Substitutions in a minibinder against an Acidimicrobiia DUF721 protein

The target was a DUF721 domain-containing protein from an Acidimicrobiia bacterium.

Target sequence: MLRAMRGVDAAAMGGVFGTWDEAVGPAVAAHARPVRLDEGVLTVRVDDPSWATQMRLLEHDVRARVKAACGVDLVRVEVRVERADRRR

Starting binder: SKEDIEVLKKLRREMFEVLVEGMNPKKLLEVLKKYVAKIEDEEIKKKLEEQLEEFKKKIDKLTPKEFEKMFMKIYAVISELLKEAEEEAQ

In silico complex, binder last:
């Protein structure tokens, strides 16, 4: 199974989402989750506004680590803050 | 200086490796000691030494959440020092 090893385009979304915790570590993963990958732009949902600031500080290293973990070259990381869940 | 800029870049990158490897405080301490010793600019070195000394005092007392906050504070200080050093070098 080759989908996670070489950054094959069909596996890119699965590679990033499947290796996220390893790529960014449990501390980041507890507060930030990838929700979309579109043309190299990774959208990450964070659980509060302070983590949006943290993710922007970390972006350079997050992109490098994702490439190391699953071979995907991110163009950039976009951050969305998930307000307290208003849906049921 | 240009050498200090490269030291700060490496320091920040290795701090991120600590983050991904599980946020081990002892590994962060090793990384900080290694790179702070290599900084030549006295103002930069002093600021980083202040962060290192605060961390040393608290390393055995920090909960995981407190360590996370301190880690990110130090990361932000390094990022600001890097920005300032790059602006001075133009």
């Amino acid at each position: 199974m080759l989908r996670a090893m070489r950054g094959v385009d069909a596996a890119a979304m699965g590679g990033v989402f499947g290796t996220w915790d390893e790529a960014v570590g449990p501390a980041v993963a507890a507060h930030a989750r990838p929700v979309r990958l579109d043309e190299g732009v990774l959208t990450v949902r964070v659980d509060d506004p302070s983590w949006a600031t943290q993710m922007r500080l970390l972006e350079h290293d997050v992109r490098a680590r994702v490439k190391a973990a699953c071979g995907v070259d991110l163009v950039r990381v976009e951050v969305r803050v998930e307000r307290a869940d208003r849906r049921r | 200086s240009k050498e200090d800029i490269e030291v700060l870049k490496k320091l920040r990158r290795e701090m991120f490796e600590v983050l991904v490897e599980g946020m081990n405080p002892k590994k962060l301490l090793e990384v900080l000691k290694k790179y702070v010793a290599k900084i030549e600019d006295e103002e930069i070195k002093k600021k980083l030494e202040e962060q290192l000394e605060e961390f040393k005092k608290k390393i055995d007392k920090l909960t995981p959440k407190e360590f996370e906050k301190m880690f990110m504070k130090i990361y932000a200080v390094i990022s600001e020092l890097l920005k300032e050093a790059e602006e001075e070098a133009q």

All structures and binding outcomes here were predicted by computer rather than measured.

The first mutant changed binder Phe16 to Leu, in helix 1, where the ring lay against target Leu58, Asp61, Val62 and Arg65. With this substitution, the target was predicted to be held more weakly than by the starting design, the initial reference. No reliable bound arrangement emerged. Leucine is hydrophobic too, but probably could not cover the same surface.

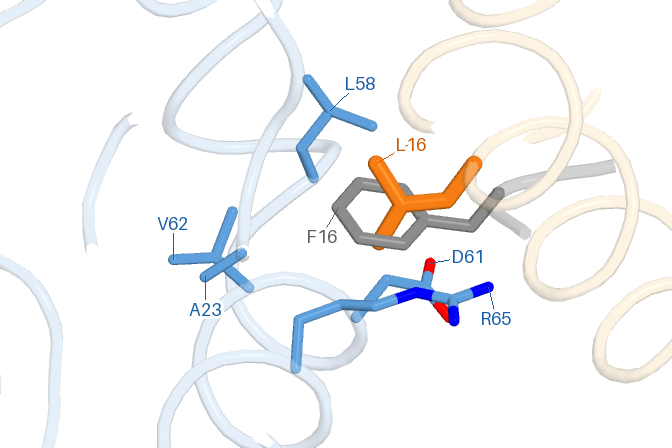
Binder Phe16 (gray) to Leu (orange), with target Leu58, Asp61, Val62 and Arg65 (blue). Throughout, dashed lines are the polar contacts of just the one model drawn; some don't hold up in repeat predictions, and the text doesn't count them.

Next came Phe16 to Gln, at the same patch. As for binding, the prediction was a looser hold, again with uncertain placement. A polar amide was likely a poor partner for target Leu58 and Val62.

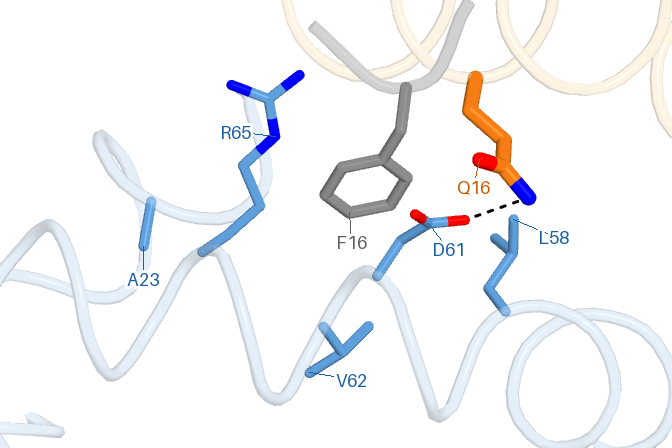
Phe16 to Gln, with target Leu58, Asp61, Val62 and Arg65.

Binder Glu68, in helix 4, rested against target Ala27. Glu68 to Tyr was evaluated and hurt predicted binding. Its contacts could not be established, so whether the added bulk or the lost charge mattered remained open.

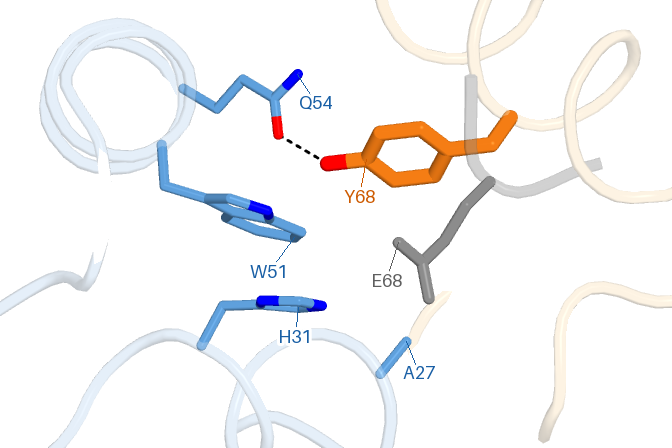
Glu68 to Tyr, with target Ala27, His31, Trp51 and Gln54.

Phe16 to Arg put a positive charge in place of the ring that touched target Asp61 and Arg65. There was reason to expect weaker binding, and no dependable complex was obtained. Any attraction to Asp61 may have been outweighed by repulsion from Arg65 and lost nonpolar contact.

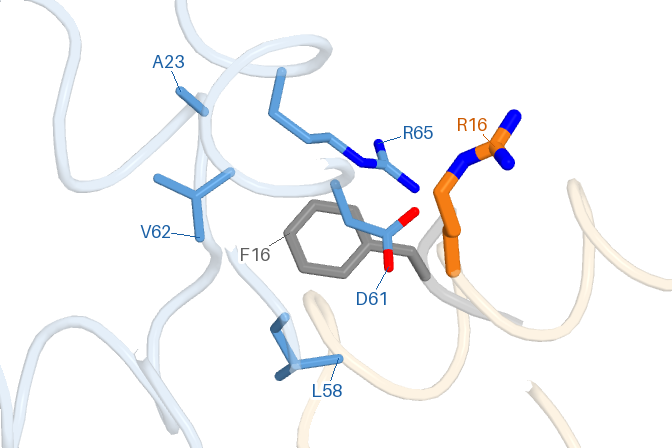
Phe16 to Arg, with target Leu58, Asp61, Val62 and Arg65.

Binder Met72, in helix 4, contacted target Gln54 and Leu58. The Met72 to Glu mutant was a weaker predicted binder than the reference, with no clear position on the target. Burying a carboxylate against Leu58 would plausibly cost more in lost hydration than it returned.

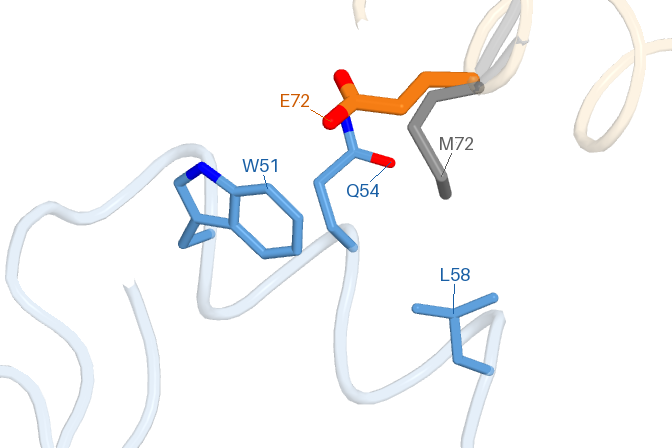
Met72 to Glu, laid onto the earlier design's pose, with target Trp51, Gln54 and Leu58.

Arg13 to His altered a helix 1 residue that only grazed target Asp61. With it, the target was expected to be held about as tightly. Histidine also just brushed Asp61, suggesting a peripheral position. Elsewhere, binder Leu19 gained contact with target Leu58 and binder Glu68 hydrogen-bonded to target His31, without evident benefit. The substitution was not kept.

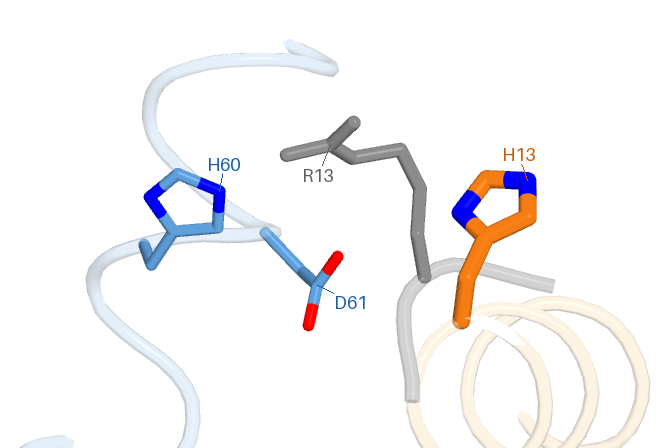
Arg13 to His, with target His60 and Asp61.

Neighboring binder Arg12 also made only glancing contact with target Asp61. For Arg12 to Leu, predicted binding was much like that of the reference, although the mutant's placement was doubtful. The arginine seemed to contribute little at this stage, and it stayed.

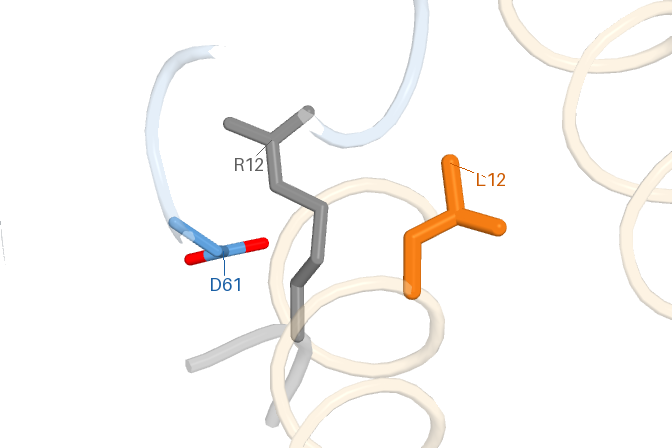
Arg12 to Leu, with target Asp61.

Phe16 to Ile tested a branched side chain where the ring met target Leu58 and Val62. It hurt computed binding and left the bound geometry unresolved. As with leucine, hydrophobicity without the broad ring appeared insufficient.

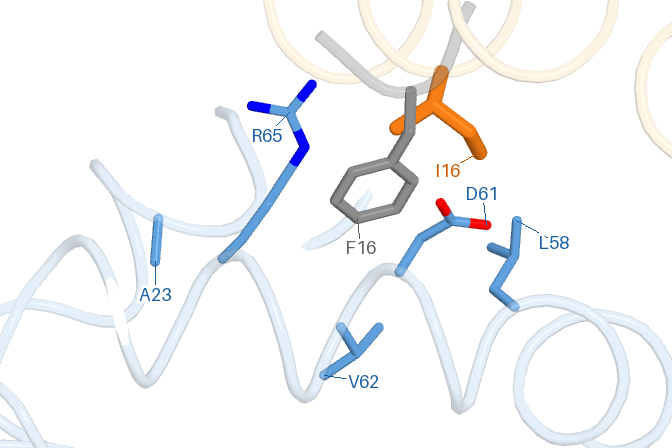
Phe16 to Ile, with target Leu58, Asp61, Val62 and Arg65.

Binder Val20, one turn along helix 1, sat against target Val24 and Arg65. Val20 to Leu was expected to make binding weaker. The new side chain could not be placed with confidence, but the site may have suited only a compact, nonpolar residue.

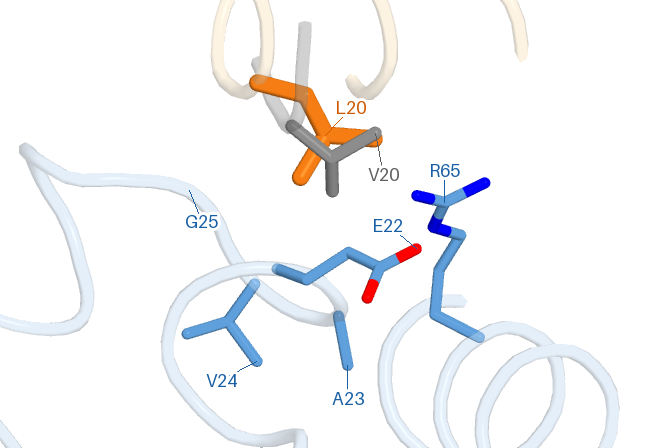
Val20 to Leu, with target Val24, Gly25 and Arg65.

Val20 to Asp introduced a negative charge at that same contact with target Val24 and Arg65. This mutant was a weaker predicted binder, also without a trustworthy complex. Aspartate is small and could in principle pair with Arg65, but it probably suited the nonpolar Val24 poorly.

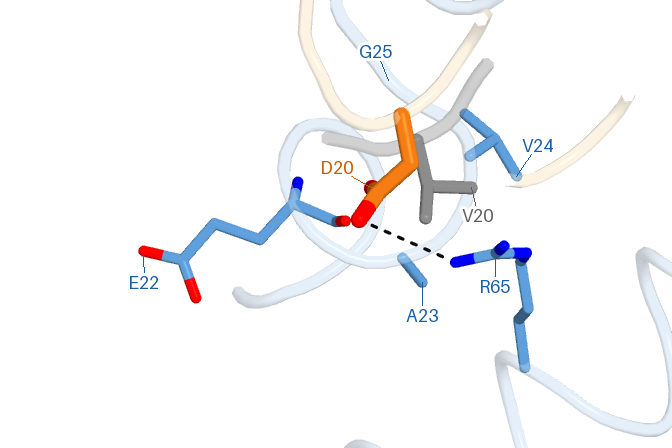
Val20 to Asp, with target Val24, Gly25 and Arg65.

Ser79 to Val changed a helix 4 residue that scarcely reached target Leu57. With this substitution, the target was predicted to be held more tightly. Valine made full contact with Leu57, likely burying hydrophobic surface that the small, polar serine had left open. This mutant became the reference, and Val79 was carried forward.

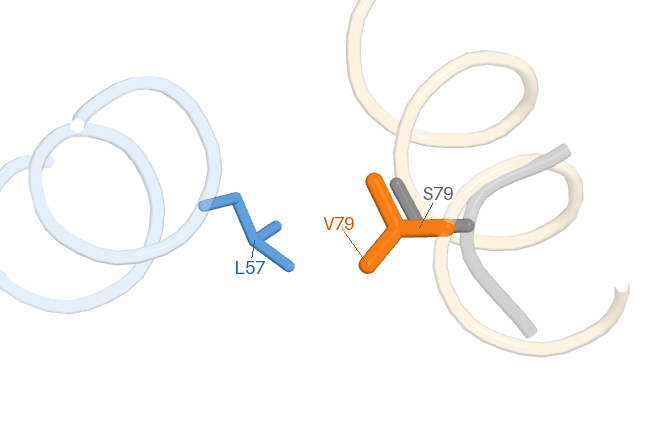
Ser79 to Val, with target Leu57.

In the new reference, binder Phe16 still touched target Leu58, Asp61, Val62 and Arg65. For Phe16 to Glu, the prediction was a far looser hold, with no convincing bound arrangement. The acid presumably gave up the ring's packing while bringing like charge near Asp61.

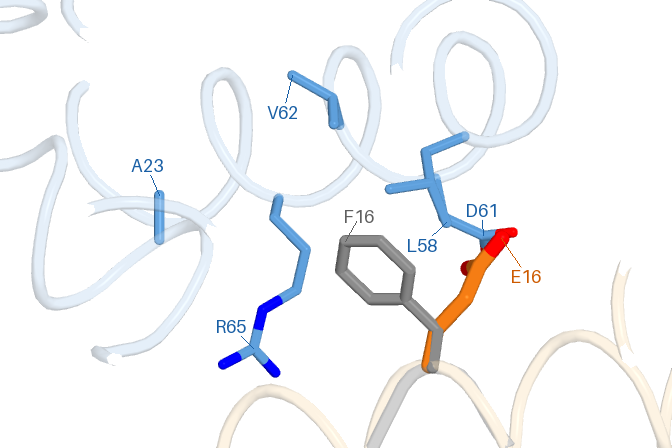
Phe16 to Glu, laid onto the earlier design's pose, with target Leu58, Asp61, Val62 and Arg65.

Binder Leu19, in helix 1, now lay against target Val28 and Leu58. Leu19 to Tyr was evaluated and badly hurt predicted binding. Its contacts were uncertain, though a long, rigid ring with a polar tip may not have fitted between those aliphatic side chains.

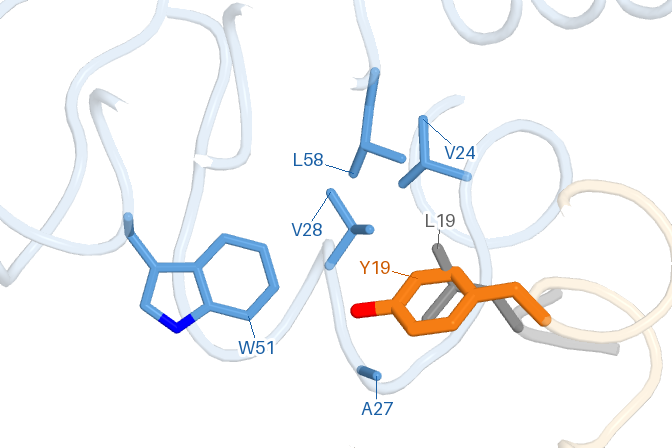
Leu19 to Tyr, with target Val24, Val28, Trp51 and Leu58.

Phe16 to His offered a different ring to the patch around target Leu58 and Val62. There was reason to expect much weaker binding, and placement was unreliable. Histidine is smaller and more polar, so aromatic character alone was apparently not enough.

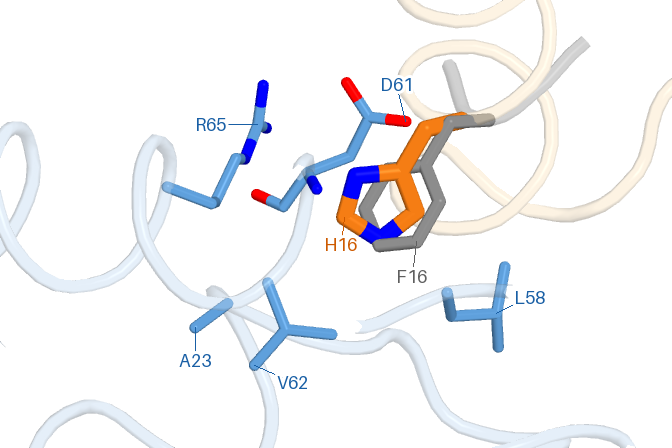
Phe16 to His, with target Leu58, Asp61, Val62 and Arg65.

Phe16 to Leu was then repeated at that patch, this time alongside Val79. The mutant was a far weaker predicted binder than the reference, once more without a settled position. The added contact at target Leu57 evidently did not make up for losing the phenyl ring.

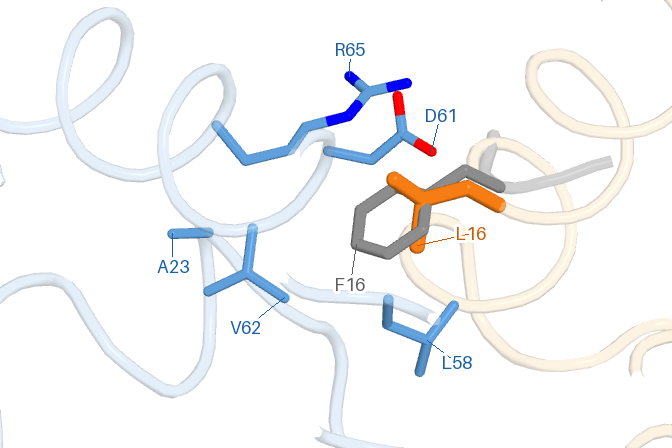
Phe16 to Leu in the Val79 background, with target Leu58, Asp61, Val62 and Arg65.

Binder Tyr75, in helix 4, leaned on target Leu57 and Leu58 and hydrogen-bonded to Asp61. With Tyr75 to Phe, the target was expected to be held more tightly. The ring kept both leucine contacts, the hydrogen bond disappeared, and binder Arg12 came to rest against Asp61. The hydroxyl may not have repaid the cost of leaving water, or its removal may have made room for Arg12. The mutant became the reference, adding Phe75 to Val79.

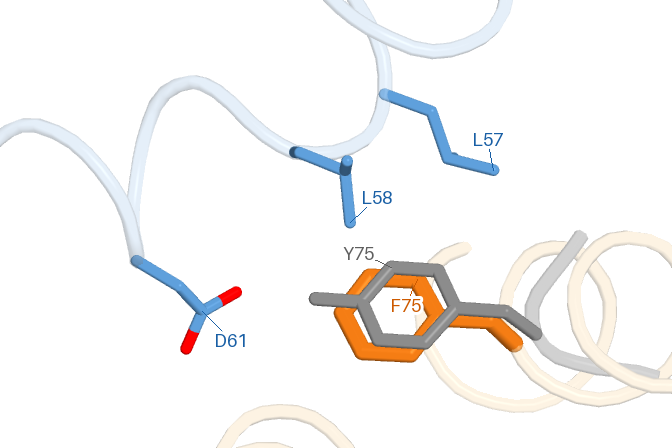
Tyr75 to Phe, with target Leu57, Leu58 and Asp61.

Met72 to Phe put a ring where methionine touched target Gln54 and Leu58. Here the prediction was tighter binding. Phenylalanine retained those contacts and also reached target Trp51, while binder Arg12 lost a salt bridge with target Asp61. Together with the glutamate result, this suggested that the site rewarded broad hydrophobic coverage. The substitution was kept.

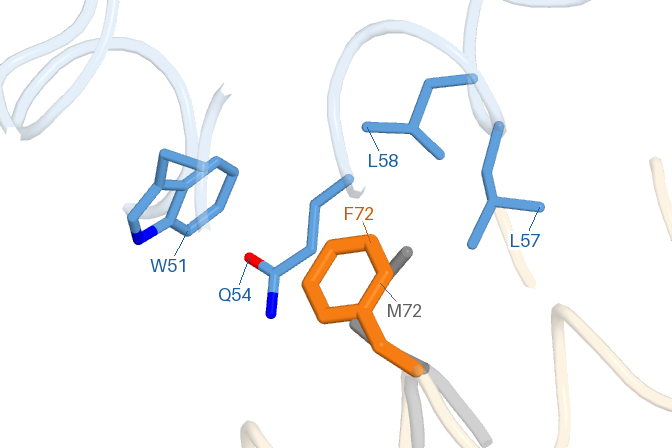
Met72 to Phe, with target Trp51, Gln54, Leu57 and Leu58.

That mutant, carrying Ser79 to Val, Tyr75 to Phe and Met72 to Phe, was the best overall. It was predicted to bind far better than the starting design, and its interface was modelled with confidence.

Final binder: SKEDIEVLKKLRREMFEVLVEGMNPKKLLEVLKKYVAKIEDEEIKKKLEEQLEEFKKKIDKLTPKEFEKMFFKIFAVIVELLKEAEEEAQ

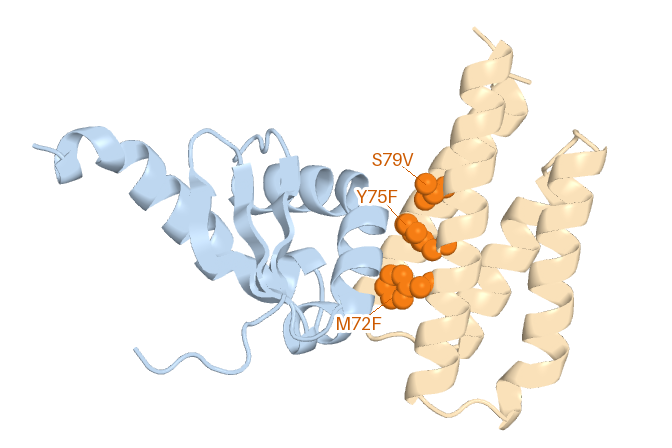
The final complex, with the target in pale blue, the binder in pale orange and the side chains that differ from the start as orange spheres.

For this target, the predictions favored a largely hydrophobic face built from binder helices 1 and 4. Helix 1 did best with Phe16 over target Leu58, Asp61, Val62 and Arg65, a medium aliphatic Leu19 against Val28 and Leu58, and a compact Val20 against Val24, Gly25 and Arg65. On helix 4, Phe72 covered target Trp51, Gln54 and Leu58, Phe75 covered Leu57 and Leu58, and the small nonpolar Ala76 and Val79 met Leu57.

Polar residues completed the final model, with binder Glu68 hydrogen-bonded to target Trp51 and binder Arg12 to target His60, although replacing Arg12 or Arg13 had made little difference early on. The predictions argued against every replacement tried for Phe16, added bulk at binder positions 19 and 20, tyrosine at 68, and acids at 20 and 72. They also favored nonpolar contact around target Leu57 and Leu58, even at the price of a hydrogen bond or salt bridge to Asp61.